Recognition of hypoxanthine phosphoribosyltransferase by a nanobody

The target is hypoxanthine phosphoribosyltransferase, a purine salvage enzyme, from a bacterium of the Terrabacteria group.

Target sequence: MNNDILKVLYSTEQIDEACKRLGKQIQKVYADKVPVVIGVLKGATFFMSDIVRQADTYMEIDFIDVSSYHGTTQSSGKVDLVTDISTDVSGRDVLIIEDIVDTGRTLKFLMDNLTKRGARSIKVCTLLDKPAGRQLEANSDFIGFEVPNEFVVGYGLDYDEKYRNLPYIGVLKPEIYTNN

Starting nanobody: EVQLVESGGGLVQAGDSLRLSCTASGRTLSNLVVAWFRQAPGKEREFVSVIRLKRGITDYADSVRGRFSISADSAKNTVYLQMNSLKPEDTAVYYCAVTPPRSSGYYQTEGRYLHWGQGTQVTVSS

Computed backbone of the complex, before any changes:
């Protein structure tokens, strides 16, 4: 698995430092507000777990699983809930935790959905922001790193479900997906 | 590293058919997501069609659904866009683009794609 990586973009140590920085920012913004912090499965699994433990303030945690696919024909931009949150967000301050924001489509869907459920405020924390992927105006409030226009894996990010469990973020060797 | 070459463009009349080809040199397309985008003069680039070769999954923009068909020939390392019942509004430069797949994702956005061809002109006269 490690031999398939061309280069490490963000080491385990760099990710840990980013989580600490972001955790302090979240702690400051949400002091005495008791936010509902929602991790977006599967990609944000590790980031969510690491970042919430870096914010010393009361919060409730939950997870949501969304898909751009519903069956084999759902690539046209429709987003469906695979697993919904159990927390009532009416009147609550909500923080969404994402692994990467590139197109903004998942983020737009979540913000609209939670607004309809009566969330008082919605902010977004993303580990990675990929400016080259933008289609919608959906900006993150807290950003770990900006990434270049490369295909990255690790720390929850996948190539066809693989590499999520790498403890760093790296560029996948092109021969892994282009080899005969 | 992935170098894409589009071909098959040209001048045709409304109602005609045309087949575009996208070929990669040095690298296989079989594990990639391959899409066609187009850009008409004075307009933004828009999604046309996509194929995920490994799974055989295809999708189309509503404006071309039923008229265009995307397919692949793995032996020739080539993706085709068959364009039937062409209309003047199909006039554009057509681009091929590729990206590796994630388990899920939205592939109709140009920013999702890592490698682009230089494009082939399609002109449909009335």
């Amino acid at each position: 698995m490690n031999n398939d990586i061309l280069k490490v973009l963000y080491s385990t140590e760099q990710i840990d430092e980013a989580c600490k920085r972001l955790g302090k920012q979240i702690q400051k913004v949400y002091a005495d507000k008791v936010p509902v912090v929602i991790g977006v499965l599967k990609g944000a699994t590790f980031f969510m777990s690491d970042i919430v433990r870096q914010a010393d303030t009361y919060m409730e945690i939950d997870f949501i699983d969304v898909s751009s696919y519903h069956g084999t024909t759902q690539s046209s931009g429709k987003v469906d809930l695979v697993t919904d949150i159990s927390t009532d967000v009416s009147g609550r301050d909500v923080l969404i935790i994402e692994d990467i924001v590139d197109t903004g489509r998942t983020l737009k869907f979540l913000m609209d959905n939670l607004t309809k459920r009566g969330a008082r405020s919605i902010k977004v924390c993303t580990l990675l922001d990929k400016p080259a992927g933008r289609q919608l105006e959906a900006n993150s409030d807290f950003i770990g790193f900006e990434v270049p226009n490369e295909f990255v894996v690790g720390y929850g990010l996948d190539y066809d479900e693989k590499y999520r469990n790498l403890p760093y973020i790296g560029v996948l060797k092109p021969e892994i997906y282009t080899n005969n | 590293e992935v170098q894409l070459v589009e071909s098959g463009g040209g001048l045709v009349q409304a109602g005609d058919s045309l087949r575009l080809s996208c070929t990669a040199s040095g690298r296989t397309l079989s594990n990639l997501v391959v899409a066609w985008f187009r850009q008409a003069p004075g307009k933004e680039r828009e999604f046309v069609s996509v194929i995920r070769l490994k799974r055989g999954i295809t999708d189309y923009a509503d404006s071309v659904r039923g008229r265009f068909s995307i397919s692949a020939d793995s032996a020739k390392n080539t993706v085709y866009l068959q364009m039937n019942s062409l209309k003047p509004e199909d006039t554009a430069v057509y681009y091929c683009a590729v990206t590796p797949p994630r388990s899920s994702g939205y592939y109709q956005t140009e920013g999702r794609y890592l490698h682009w061809g230089q494009g082939t002109q399609v002109t449909v006269s009335s």

The site consists mostly of target loops. It includes the aromatic F151, Y159 and Y177, the acidic D158, D160 and E161, a polar stretch from S68 to G77, and the C-terminal tail. Both chains are numbered sequentially, without an antibody numbering scheme. All structures and binding outcomes here are computed, not measured. Each variant mutates the incumbent, the best binder so far.

Variant 1. The mutations are P101→L/S104→A/L114→V, all in CDR3. P101 rests on target Y159 and pairs with the backbone of target D160, S104 grazes target S67 and Y69, and L114 lies against target N149, E150 and F151. Set against the incumbent, this variant is predicted to be a weaker binder, and it is dropped. L101 keeps the backbone bond but leaves target Y159, while V114 leaves target N149. Lost packing may be the cost, though no mutation is isolated.

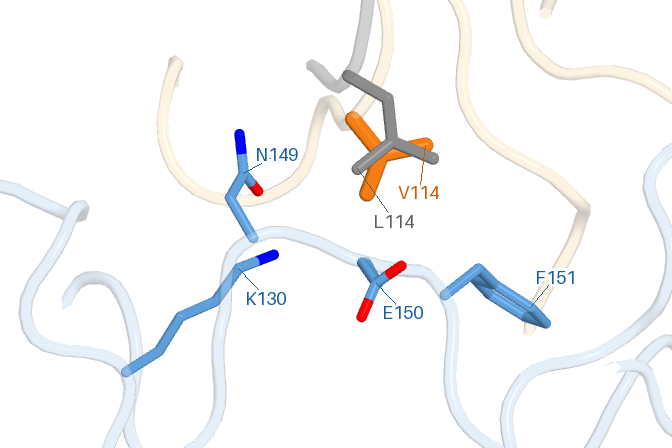
L114→V near target N149, E150 and F151, with the old side chain gray, the new one orange and target residues blue. These views use one predicted model apiece and draw its polar contacts as dashes; some don't hold up in repeat predictions, and the text doesn't count them.

Variant 2. L114→I alone alters the leucine beside target N149, E150 and F151. With it in place, predicted binding stays level, and the incumbent stands. Isoleucine touches only the last two, suggesting that the contact with target N149 is dispensable.

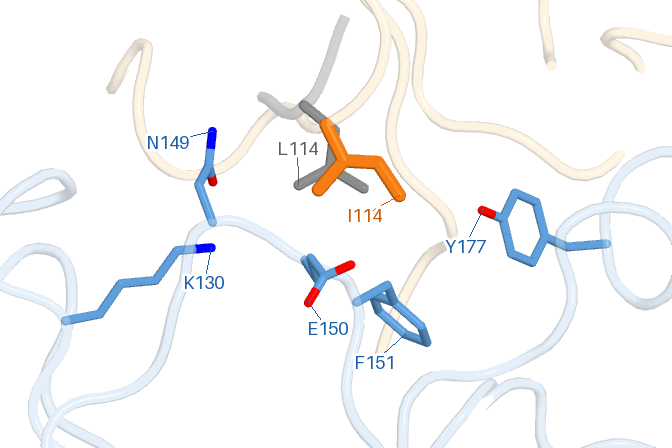
L114→I with target K130, N149, E150, F151 and Y177.

Variant 3. S103→I/T109→R/L114→Y changes that leucine and two small polar residues. S103 hydrogen-bonds to target D158 and R164, and T109 to target Q135. Predicted binding goes down, and the mutations are discarded. No reliable pose emerges, so lost hydrogen bonds and added bulk are only possible explanations.

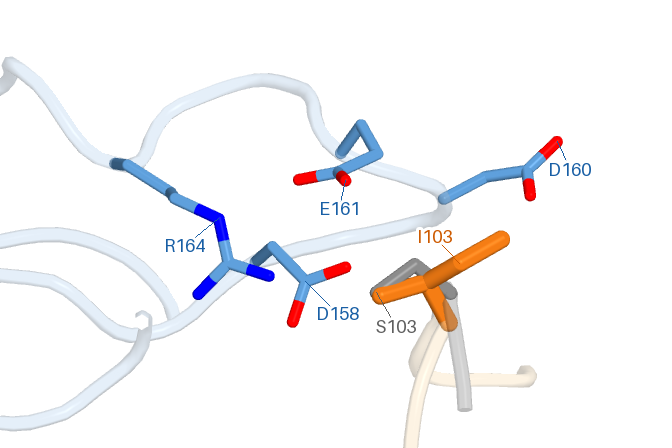
S103→I among target D158, D160, E161 and R164.

Variant 4. In R52→Q/G105→T/Y107→H, the CDR2 arginine starts in a salt bridge with target D160, the glycine brushes target S68 and Y69, and the tyrosine leans on target Y69. Introducing these mutations keeps predicted affinity about the same, so the incumbent remains. Q52 and H107 make no lasting contact, while T105 meets target D102. Either the lost contacts matter little or the new one compensates.

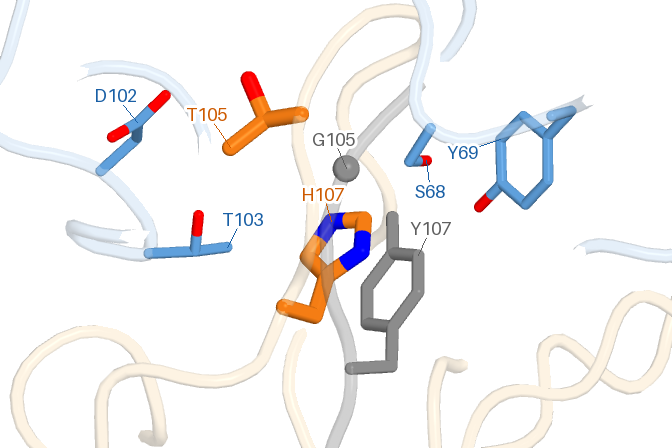
Y107→H/G105→T near target S68, Y69, D102 and T103.

Variant 5. G105→K puts a long, positive side chain where glycine skims target S68 and Y69. The variant is modelled as an equivalent binder and is not retained. K105 forms a salt bridge with target D99, and its backbone bonds to target S68. Losses elsewhere, including the bond from binder S103 to target R164, may offset these gains.

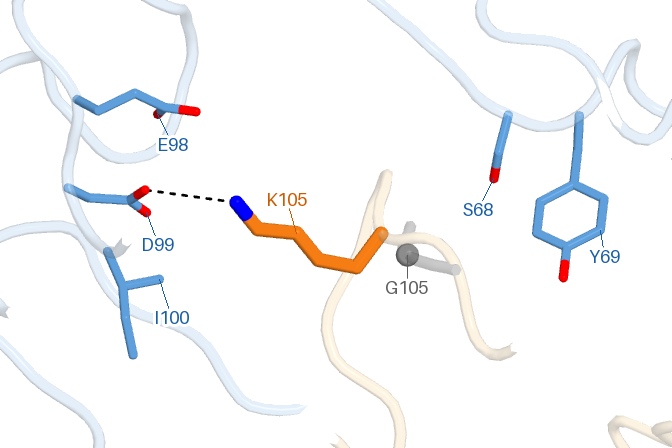
G105→K with target S68, Y69, E98, D99 and I100.

Variant 6. Q108→G/R112→E/Y113→F alters the fringe of the interface. Q108 has no steady partner, R112 grazes target D102, and Y113 grazes target N149. With these in place, computed binding stays level, leaving the incumbent unchanged. E112 rests on target T103 but approaches the like charge of target D102, effects that may cancel.

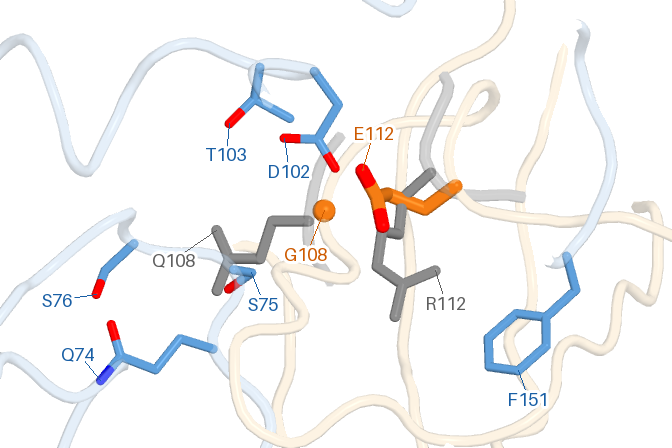
R112→E/Q108→G near target S75, D102 and T103.

Variant 7. D59→F replaces a CDR2 aspartate hydrogen-bonded to target S75. Predicted binding stays put, and aspartate is kept. The ring lies against target S76 and G77, apparently an even trade of a polar bond for packing.

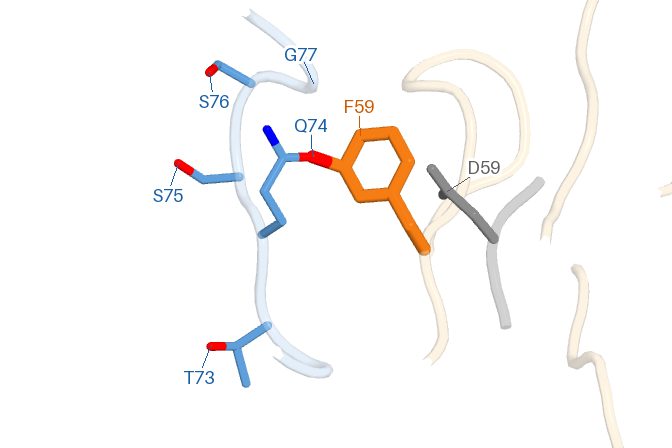
D59→F along target residues T73 to G77.

Variant 8. P100→I changes the CDR3 proline nestled against target F151, Y159 and Y177. Introducing it sharply lowers predicted affinity, and proline stays. There is no dependable pose to inspect. Proline plausibly both fits the aromatic rings and restrains the binder's loop in a useful shape.

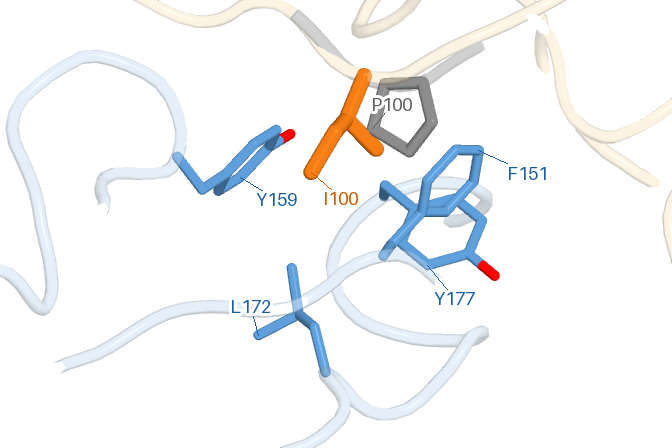
P100→I among target F151, Y159, L172 and Y177.

Variant 9. L32→I moves the branch point of a CDR1 side chain touching target Y177. This variant is a stronger predicted binder and becomes the incumbent. I32 touches the same tyrosine, but its neighbours adjust: N31 hydrogen-bonds to target Y159, R27 meets target P174, and the backbone bond of T28 moves from target T178 to N179. The gain probably comes from this reseating of CDR1.

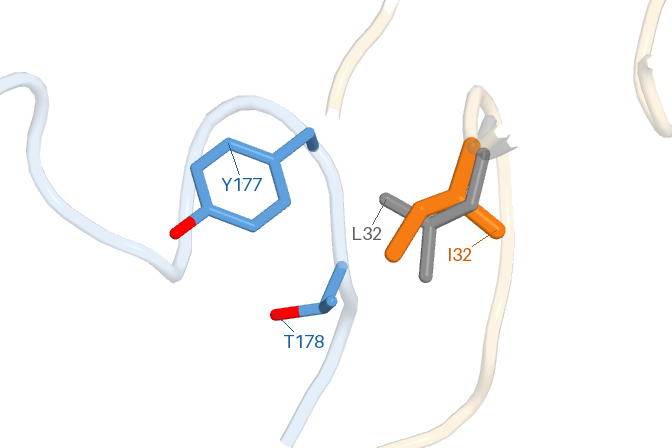
L32→I beside target Y177 and T178.

Variant 10. The mutations are I57→D/Y106→F/Y113→F. In the incumbent, I57 contacts target Y69 and G71, Y106 contacts target G77 and R105, and Y113 hardly reaches target N149. With all three in place, predicted binding rises, and they are carried forward. F106 adds packing against target S68, D57 only skims target T72 and T73, and F113 remains peripheral. The ring at 106 may settle better without its hydroxyl, but the credit cannot be divided.

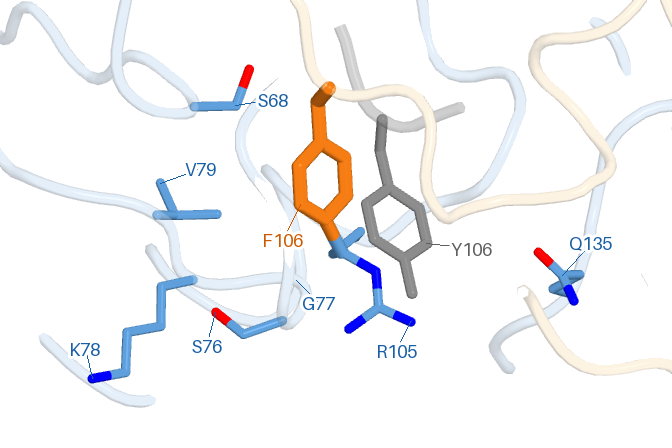
Y106→F near target S68, G77, V79 and R105.

Variant 11. P100→V/T109→S/E110→D alters the proline on the target's aromatic cluster, a threonine against target T103 and Q135, and a glutamate hydrogen-bonded to target Q135. Modelled binding goes down, so the incumbent holds. In a shifted pose, V100 still touches all three rings and D110 finds new hydrogen bonds, but S109 makes only glancing contacts and binder S103 loses a bond to target D158. The new bonds apparently do not repay the disturbance to CDR3.

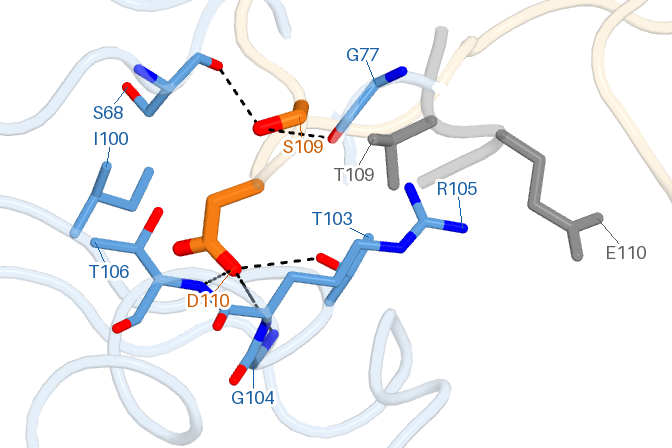
E110→D/T109→S near target T103, G104, R105 and T106, with the old binder laid onto the new pose.

Variant 12. R52→I/D57→Y/R102→K replaces two arginines and the lightly engaged D57. R52 pairs with target D160, while R102 lies on target F151 and D158 and bonds to the backbone of target V152 and D158. Introducing the set lowers predicted affinity, and it is dropped. I52 loses contact, Y57 meets target G71 and T72, and K102 keeps the bonds but no longer packs against target D158. Since variant 4 tolerates losing R52, suspicion falls on the loss of the broad guanidinium group at 102, without proof.

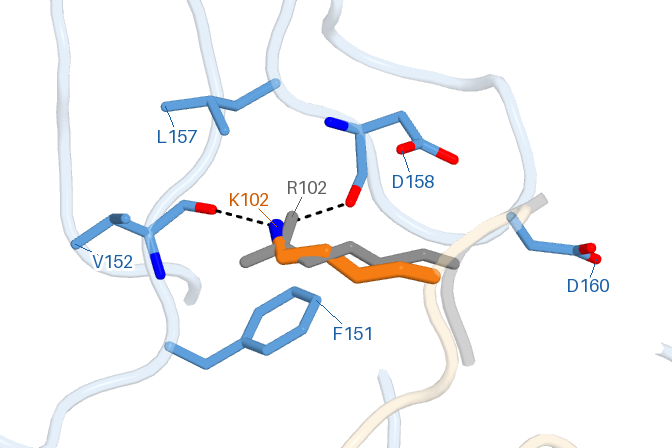
R102→K with target F151, V152, L157, D158 and D160.

Variant 13. D57→L/P100→I/R102→Y revisits the peripheral aspartate and the proline and arginine that share target F151. The variant is computed to be a weaker binder and is set aside. The pose shifts, L57 has no steady partner, and Y102 lacks arginine's bonds to the target backbone, a likely cost. I100 reaches all three aromatic rings, so any advantage of proline seems to go beyond simple contact.

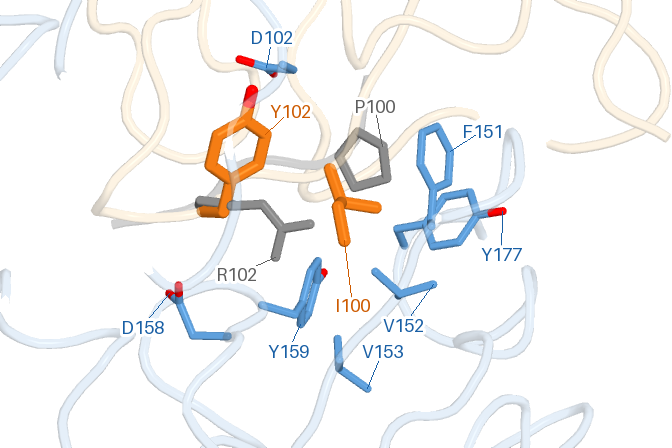
P100→I/R102→Y near target F151, V152, D158, Y159 and Y177.

Variant 14. T28→V/S30→L/F113→Y makes CDR1 more hydrophobic and restores the original tyrosine at 113. T28 pairs with the backbone of target N179, S30 touches target T178, and F113 grazes target N149. With these in place, predicted binding rises, giving a new incumbent. V28 keeps its backbone bond and adds packing on target N179. L30 covers target T178 and N179 and pairs with the backbone of target Y177. Y113 stays peripheral, so a closer fit to the tail is the likeliest reason, though the mutations are not tested separately.

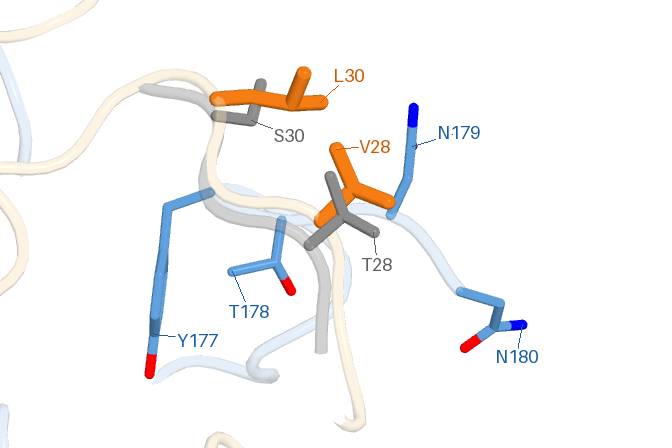
S30→L/T28→V along target Y177, T178, N179 and N180.

Variant 15. N31→R replaces an asparagine that hydrogen-bonds to target Y159 and D160 and pairs with the backbone of target Y177. Predicted binding goes down steeply, and asparagine is kept. R31 rests on target Y159 and bonds to it through its own backbone, but the links to target D160 and Y177 disappear, and no salt bridge forms. A short amide seems to fit here in a way that a long cation cannot, despite the nearby acid.

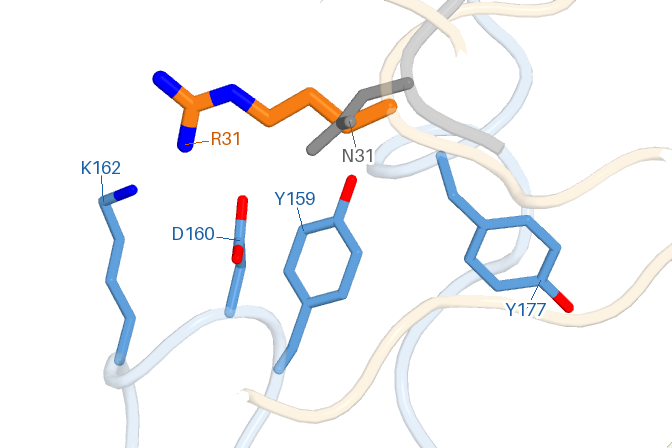
N31→R among target Y159, D160, K162 and Y177.

The best design overall is variant 14, which differs from the start by T28→V/S30→L/L32→I/I57→D/Y106→F. It is predicted to bind far better than the starting nanobody, with moderate confidence in the modelled interface.

Final sequence: EVQLVESGGGLVQAGDSLRLSCTASGRVLLNIVVAWFRQAPGKEREFVSVIRLKRGDTDYADSVRGRFSISADSAKNTVYLQMNSLKPEDTAVYYCAVTPPRSSGFYQTEGRYLHWGQGTQVTVSS

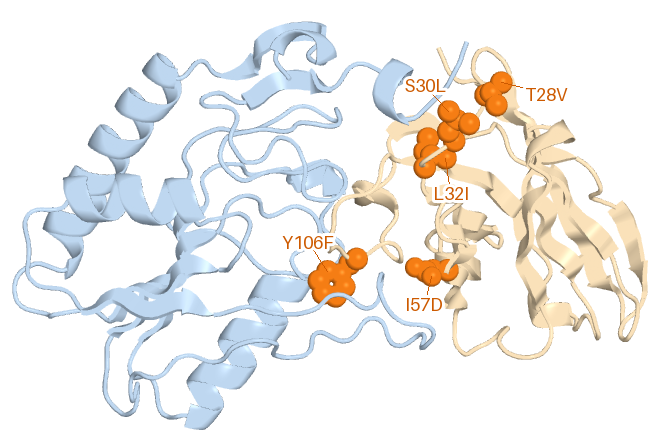
The final complex, with the target pale blue, the binder pale orange and side chains that differ from the start as orange spheres.

The predictions favor a binder that holds the target's aromatic cluster and neighbouring acidic loop with CDR3 while laying CDR1 along the tail. In CDR1, this means branched hydrophobic residues at 28 and 30, isoleucine at 32, and a short, hydrogen-bonding asparagine at 31. In CDR3, it means proline at 100 and, on the weaker evidence of combined mutations, proline at 101, arginine at 102 to grip the target backbone, a small hydroxyl at 103 and phenylalanine at 106.

Binder positions 59, 105 and 114 each tolerate a substitution without predicted gain, even one that adds a salt bridge. The changes most clearly disfavored are isoleucine at 100 and arginine at 31: matching the target's hydrophobicity or charge appears insufficient when the local geometry is disturbed.